# Editing a minibinder against a bacterial ASCH domain protein

The target is a bacterial ASCH domain-containing protein. Its site takes in the strand at the start of the chain, neighbouring strands, and loops rich in arginine and lysine.

Target sequence: MVAYNFKKQFVPLIEAGLKRQTIRAPRKRHTKPGEAIQLYTGMRTRACRKLVNPDPICISVEPLLMNDELGIKLDDRWLSQNALETLAVADGFSDWESCSRFFETVHGLPFQGVLIKWEPQEDNQ

Starting binder, 91 residues: QEERERERREIAIFLGRLALANPNNPHLQELHNYLIAKGGEYAQIARAIEAGKIEEREDEYQEFELDAESLEEYGFTPEDAALIVKALESV

The two are predicted to dock like this:
Amino acid sequence: MVAYNFKKQFVPLIEAGLKRQTIRAPRKRHTKPGEAIQLYTGMRTRACRKLVNPDPICISVEPLLMNDELGIKLDDRWLSQNALETLAVADGFSDWESCSRFFETVHGLPFQGVLIKWEPQEDNQ
Amino acid sequence: QEERERERREIAIFLGRLALANPNNPHLQELHNYLIAKGGEYAQIARAIEAGKIEEREDEYQEFELDAESLEEYGFTPEDAALIVKALESV
């Protein structure tokens, strides 16, 4: 499995089940559909804790390109303005502008990475 | 290689901090004590964490590859990798 760290601003949304996706830079290995993932905050601090139990399951990993003028491209298609704003809110931002400012700071733009989505698992009864 | 060793150290720090943050999780405590008892890098890291000698980093967009295959690629033994995966399932 892959464990993903989140900044404090996203923690309430993840714990509430309102944020079920993350945009990440390329790496040797990301998760894959069907694989359990772990979501953390404070991963490199003494405040480290897991955010979601039971471990959620990855449902998709899509190539993503982000450009401050053109928006977001998923796979081979640029999102419409409405889809772009919807994705930004789903990722935990107020709007696309806030989203783009965040990723410019974290990764720089233009940015190529992946969009990872998950679904919660139900506890065993 | 140097990058692989750095990743192994970072994973060990994460595991050590996770164990200390979850004192009531018996599976994490068992893993932590087992890896300390083996000595070496993990034991040194665990002592450094408890002594406050490892610098805490601000929250970053970071990931750790914690499947058994990836852990082995970073230099954990197959036995240790399996125990780590099992303990993490209990968090």

Every structure and binding outcome here comes from computation, and none has been measured.

Initially, binder residues 62 to 67 run alongside the target's first strand, pairing backbones with its Asn5, Ala3 and Met1. The binder's first helix lies against target Tyr40 and the loop from Met43 to Cys48. Each new design edits the working design, the best binder so far, and is compared with it. Edits carry forward only where stated.

## What does glutamate in place of Phe14 do?

Predicted binding is far weaker. In the binder's first helix, Phe14 rests against target Tyr40, Met43 and Cys48, whereas the glutamate design has no reliable bound arrangement. This largely nonpolar patch probably suits a ring much better than a charge that prefers water.

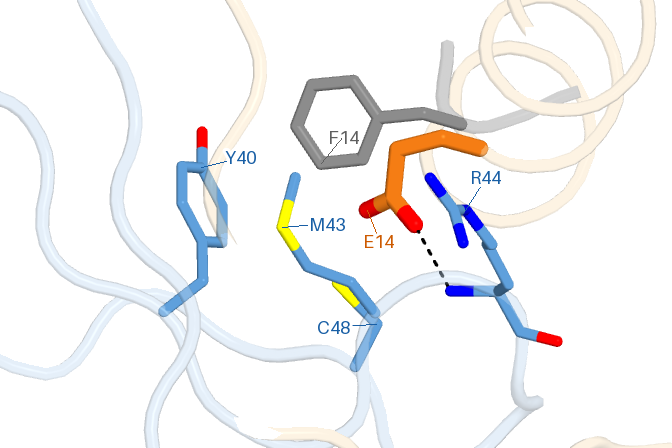
Glutamate in place of Phe14 near target Tyr40, Met43 and Cys48, with the old side chain gray, the new one orange and target residues blue. Throughout, dashed lines are the polar contacts of just the one model drawn; some don't hold up in repeat predictions, and the text doesn't count them.

## How do tyrosine in place of Glu7 and leucine in place of Glu56 fare?

Together they weaken predicted binding. Tyr7, in the first helix, hydrogen-bonds to target Arg27, which the glutamate only grazed. In a binder loop, Leu56 still touches target Arg46 but gives up the salt bridge to it and the contact with Thr45. Either edit could be responsible.

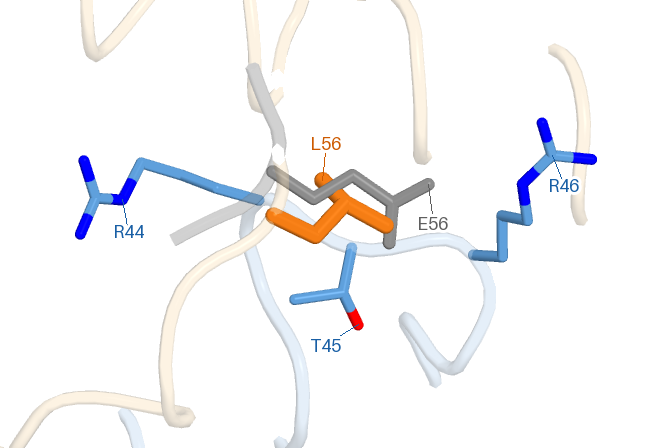
Leucine in place of Glu56, with target Arg44, Thr45 and Arg46.

## What follows from aspartate in place of Glu63 and glutamate in place of Ser70?

Predicted binding weakens. On the binder's strand, Asp63 keeps the salt bridges to target Arg24 and Arg27 but stops packing against those residues and His30. Helical Glu70 gains a salt bridge to target Lys28. The shorter acid may fill its space less well, though neither edit is tested alone.

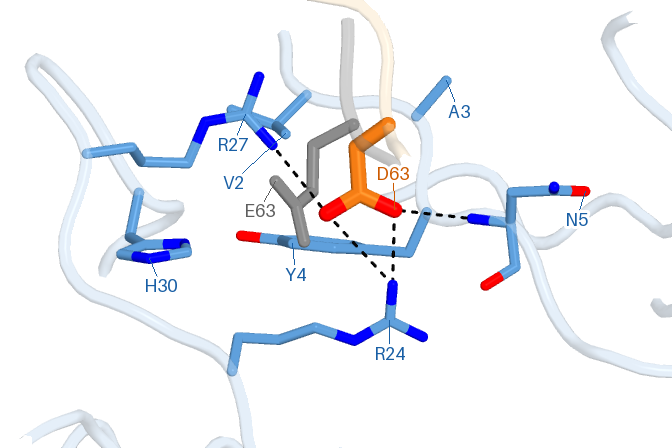
Aspartate in place of Glu63, with target Tyr4, Arg24, Arg27 and His30.

## What about serine in place of Glu65 and isoleucine in place of Leu66?

This design is predicted to bind more weakly. Ser65 hydrogen-bonds to target Arg27, but loses glutamate's salt bridge there and its contacts with Arg29. Just past the strand, Ile66 keeps the backbone pairing with target Met1 and also reaches Ala3 and Gln38. Losing an acid beside arginines is one plausible cost.

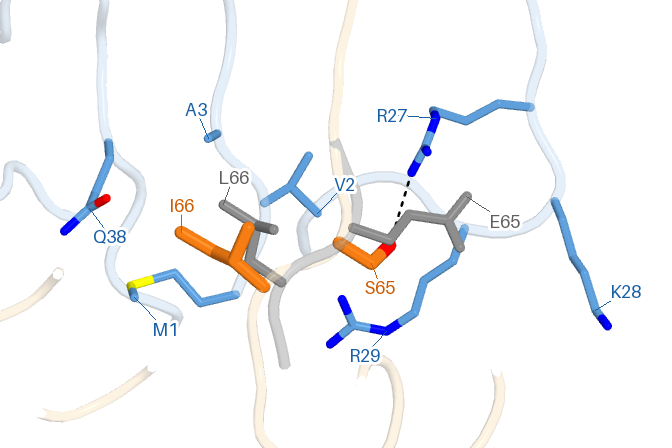
Serine in place of Glu65 and isoleucine in place of Leu66, with target Met1, Arg27 and Arg29.

## What does serine in place of Glu89 change?

Predicted binding is stronger, and this becomes the working design. Glu89, in the last helix, only brushes target Gln38, and serine makes no lasting target contact. Elsewhere, binder Gln62 now meets target Met43, while binder Asp59 loses a hydrogen bond to target Gly42. These shifts offer no clear explanation.

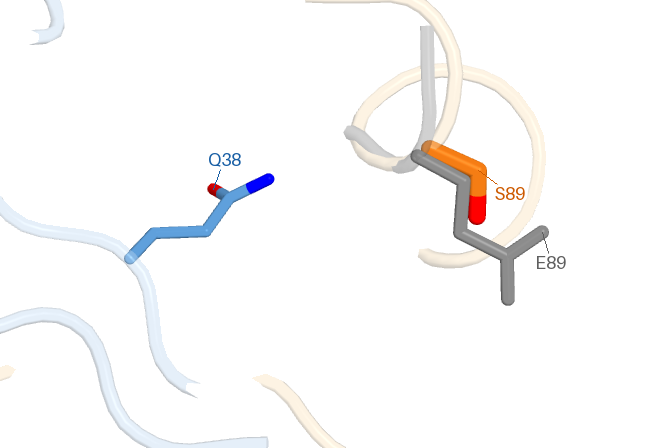
Serine in place of Glu89, with target Gln38.

## How does glutamate in place of Asp67 fare?

Binding is predicted to be far weaker. Both acids at this loop position form a salt bridge with target Arg29. Glutamate, however, trades the backbone pairing with target Met1 for a different hydrogen bond and approaches the negative charge of target Glu35. Its extra length probably brings repulsion and disturbs the pairing.

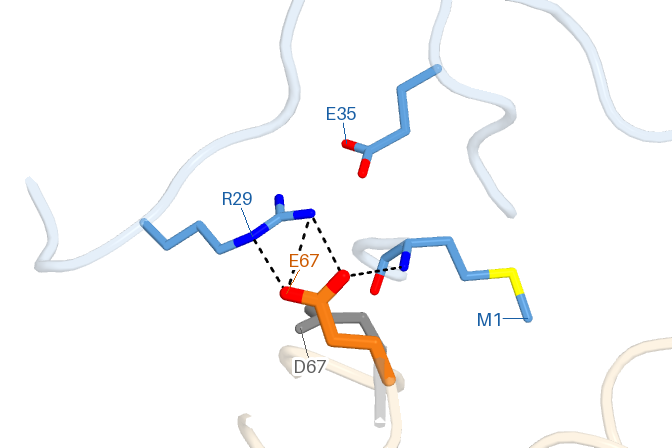
Glutamate in place of Asp67, with target Met1, Arg29 and Glu35.

## What happens with arginine in place of Glu58?

The result is weaker predicted binding. Glu58 lies against target Thr45, while arginine finds no steady partner, and neighbouring binder Arg57 loses its backbone pairing with target Arg44. A further positive charge may unsettle this loop beside such a basic surface.

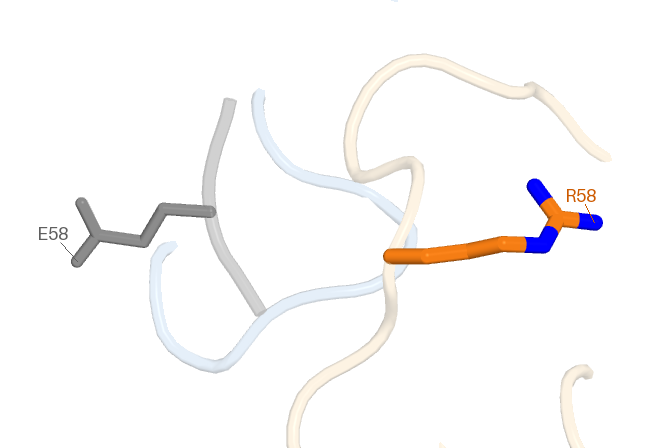
Arginine in place of Glu58, with the old binder laid onto the new pose and no target residue close enough to draw.

## What comes of glutamate in place of Tyr61 and tryptophan in place of Glu65?

The pair makes predicted binding weaker. Just before the strand, Glu61 gains a salt bridge to target Arg24 but loses tyrosine's contacts with Lys7, Phe10 and Phe102. Trp65 lies against target Arg27 and Arg29 yet cannot form a salt bridge. Both replacements of Glu65 accompany weaker predictions, which suggests, without proving, that its charge matters.

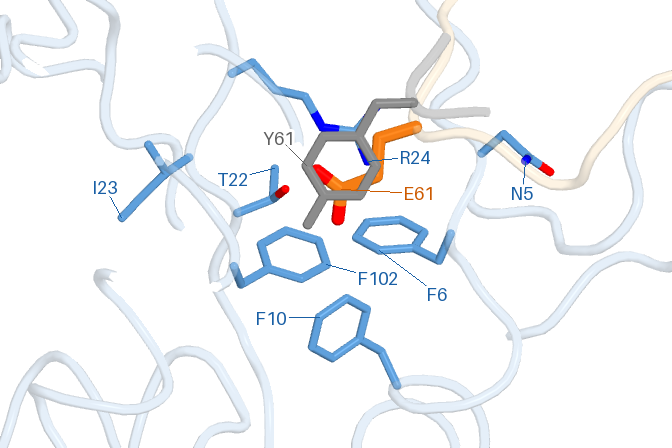
Glutamate in place of Tyr61, with target Phe10, Arg24 and Phe102.

## What does alanine in place of Glu73 do?

Predicted binding stays about the same. The salt bridge from this binder helix to target Lys28 disappears, and alanine makes no stable contact. Salt bridges exposed to water often contribute little, which may be the case here.

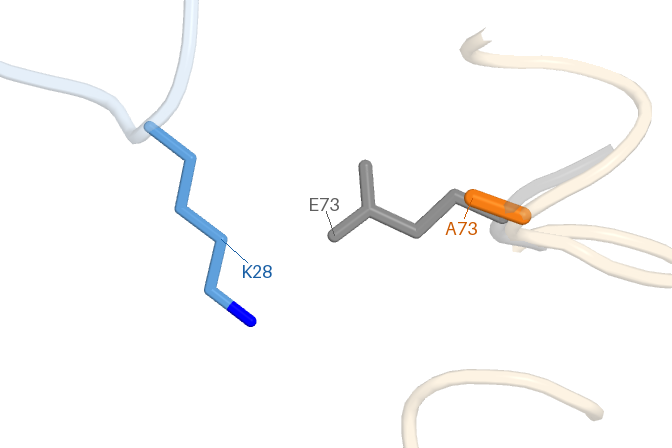
Alanine in place of Glu73, with target Lys28.

## What about tyrosine in place of Leu88?

Predicted binding becomes far weaker. Leu88, in the last helix, touches target Met1 and hydrogen-bonds through its backbone to Gln38. Tyrosine keeps these contacts and adds packing with target Ala3, Gln38 and Tyr40. Elsewhere, binder Arg57 loses its pairing with target Arg44, and binder Val91 stops packing against target Lys50. The larger ring may shift the fit across the interface.

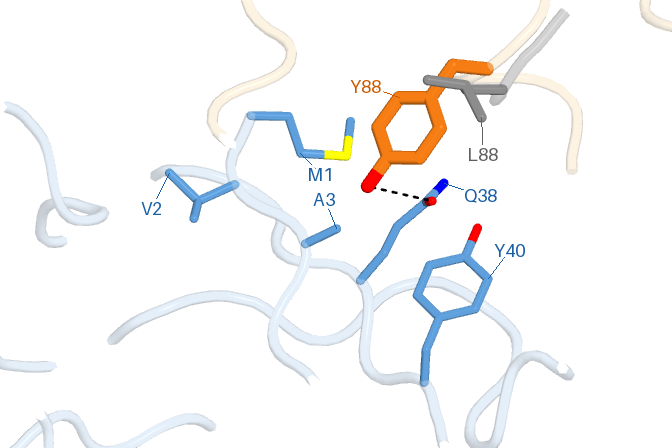
Tyrosine in place of Leu88, with target Met1, Ala3, Gln38 and Tyr40.

## How do tyrosine in place of Arg17 and phenylalanine in place of Leu71 fare?

They leave predicted binding roughly unchanged. In the first helix, Tyr17 keeps arginine's contacts with target Arg44 and Thr45 and extends to Arg46. Neither residue at position 71 engages the target steadily. Lost contacts, including the pairing of binder Asp67 with target Met1, may offset the gains.

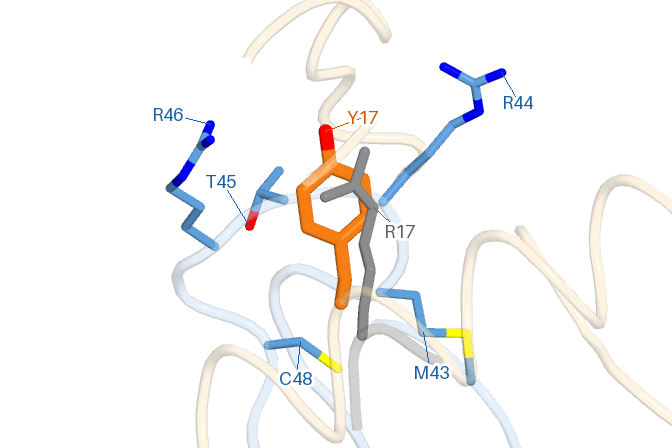
Tyrosine in place of Arg17, with target Arg44, Thr45 and Arg46.

## What does methionine in place of Leu18 change?

There is little change in predicted binding. Leu18, in the first helix, only skims target Tyr40 and Cys48 here. Flexible methionine settles against both and reaches Arg49, but binder Phe14 loses touch with target Cys48. Packing seems redistributed more than improved.

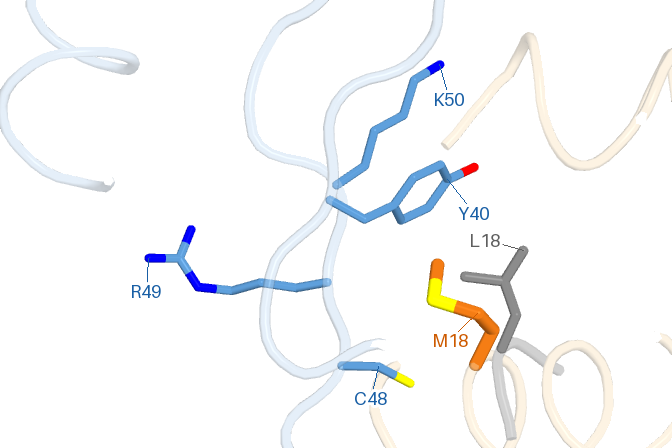
Methionine in place of Leu18, with target Tyr40, Cys48 and Arg49.

## What happens with asparagine in place of Phe64?

Predicted binding strengthens, and the edit joins the working design. Asn64 preserves the strand's backbone pairing with target Ala3 and its contact with Met43, and adds a hydrogen bond to Arg44. A small amide probably suits this spot because it can accept a hydrogen bond from arginine while still touching the methionine.

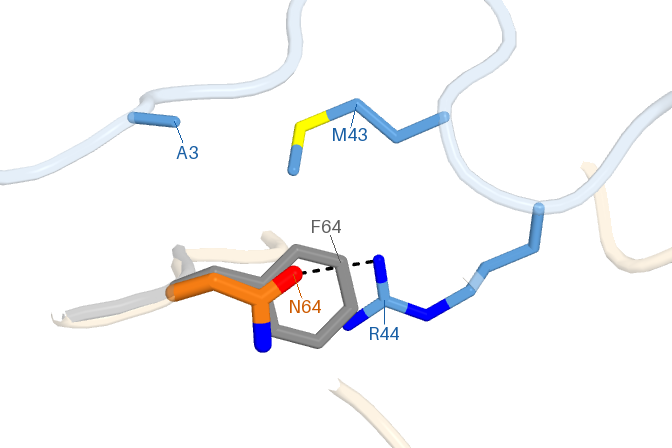
Asparagine in place of Phe64, with target Ala3, Met43 and Arg44.

## What follows from phenylalanine in place of Leu66 and leucine in place of Val91?

Predicted binding is far weaker with this pair. Phe66 keeps the backbone pairing with target Met1, but its packing moves from Met1 to Ala3. At the binder's tip, Leu91 still touches target Lys50 and adds a backbone hydrogen bond to it. The added bulk may fit poorly at either position.

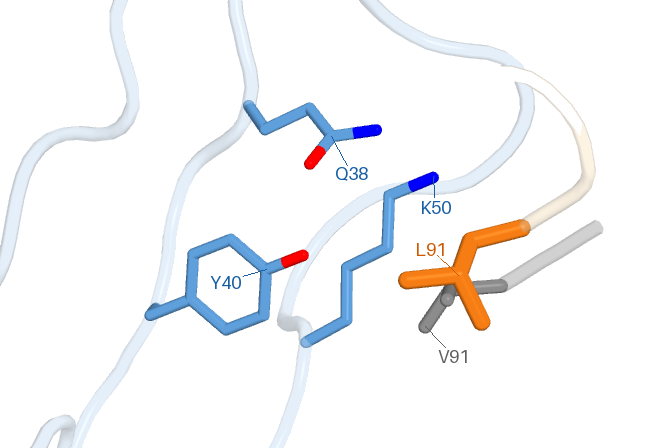
Leucine in place of Val91, with target Gln38, Tyr40 and Lys50.

## What about tyrosine in place of Arg17 and aspartate in place of Tyr61?

Stronger binding is predicted, and both edits enter the working design. Tyr17 again spans target Arg44 to Arg46. Asp61 gives up contact with target Phe102, stays against Arg24 and forms a salt bridge with Lys7. Both edits make the binder less positive, which plausibly suits this basic site. The earlier Tyr17 design made little difference, hinting at a role for aspartate, but it carried other differences too.

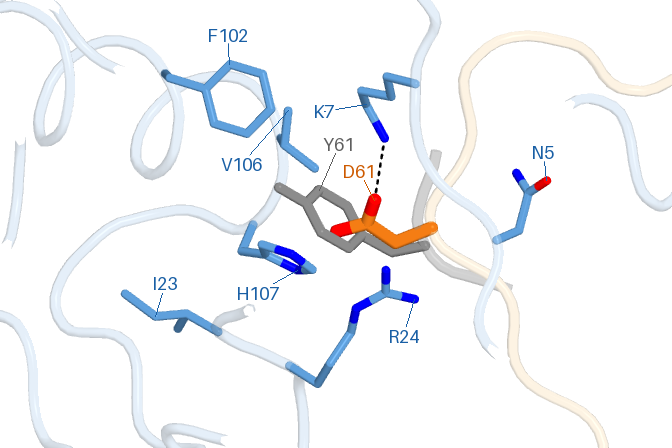
Aspartate in place of Tyr61, with target Lys7, Arg24 and Phe102.

## What do serine in place of Arg57 and leucine in place of Glu73 do?

Predicted binding holds about level. Ser57 loses the loop's backbone pairing and packing with target Arg44, but also removes a positive charge from beside it, so the effects may cancel. Leu73 only grazes target Lys28, again suggesting that this salt bridge is dispensable.

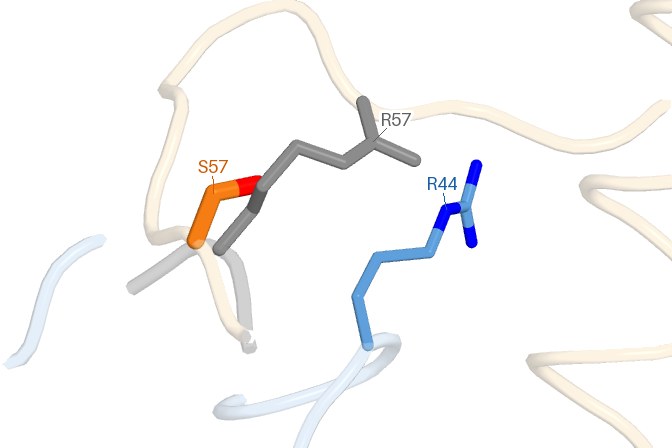
Serine in place of Arg57, with target Arg44.

## How do lysine in place of Leu66 and isoleucine in place of Leu88 fare?

The prediction is far weaker binding. Ile88 keeps leucine's contacts with target Met1 and Gln38. Lys66, however, leaves target Met1, pairing with Ala3 and touching Met43, while binder Asn64 now pairs with target Asn5. The strand has slipped by two residues, possibly because lysine suits the nonpolar spot beside Met1 poorly, though the edits are not separated.

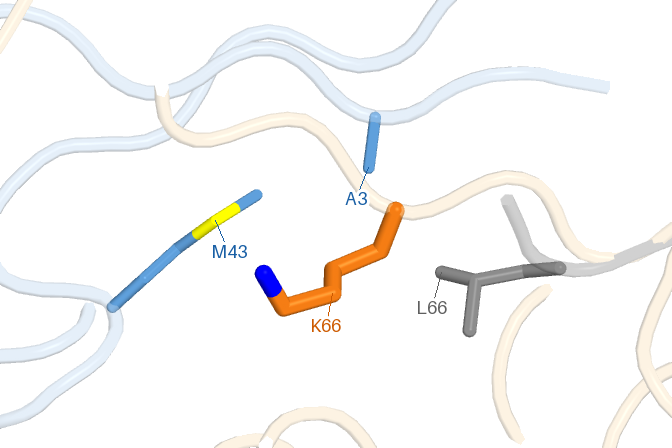
Lysine in place of Leu66 near target Ala3 and Met43, with the old binder laid onto the new pose.

## What does aspartate in place of Glu56 change?

Predicted binding hardly moves. The shorter acid still touches target Thr45 but loses its salt bridge and hydrogen bond to Arg46. That bridge seems unnecessary here, which cautions against blaming its loss for the earlier Leu56 result.

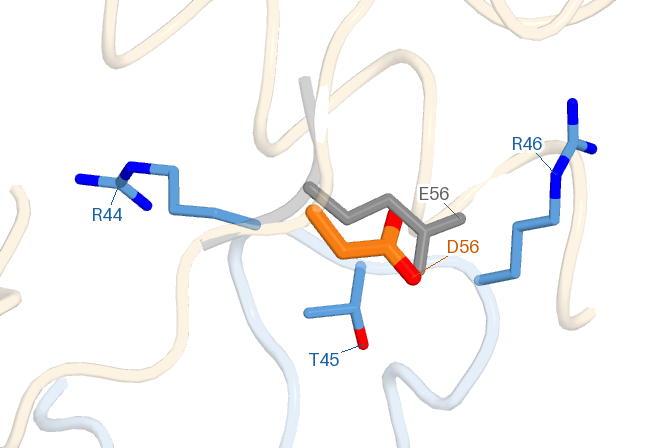
Aspartate in place of Glu56, with target Thr45 and Arg46.

## What happens with valine in place of Leu18?

The design is predicted to bind about as well. Valine keeps the contact with target Cys48 but no longer reaches Tyr40. Together with the methionine result, this suggests that the position tolerates nonpolar side chains of different lengths.

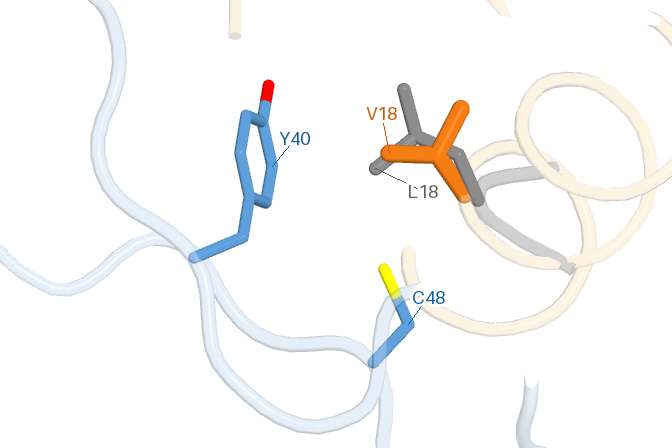
Valine in place of Leu18, with target Tyr40 and Cys48.

## The resulting binder

The best design has tyrosine in place of Arg17, aspartate in place of Tyr61, asparagine in place of Phe64 and serine in place of Glu89. Its predicted binding is far stronger than the starting binder's, and its interface is modelled with confidence.

Final sequence: QEERERERREIAIFLGYLALANPNNPHLQELHNYLIAKGGEYAQIARAIEAGKIEEREDEDQENELDAESLEEYGFTPEDAALIVKALSSV

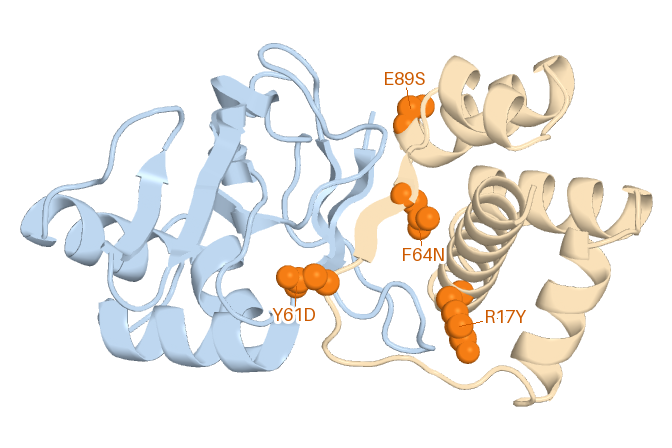
The final complex, with the target pale blue, the binder pale orange and side chains that differ from the start as orange spheres.

## What this target wants from a binder

The predictions favor a strand paired in register with target Met1, Ala3 and Asn5, supported by nonpolar packing: binder Phe14 against target Tyr40, Met43 and Cys48, and binder Leu66 and Leu88 against target Met1. They favor a small amide at binder position 64, within reach of target Arg44, and serine over glutamate at 89.

Acids suit the basic surface when their length fits. Binder Asp67 and Glu58 have the clearest support, while Asp61, Glu63 and Glu65, like Tyr17 and Leu66, are judged only through paired edits. Position 18 accepts several nonpolar residues, and the salt bridges from 56 and 73 appear optional.

The predictions argue against an acid at 14, arginine at 58, a longer acid at 67 and a bulky ring at 88, even though that ring touches more of the target.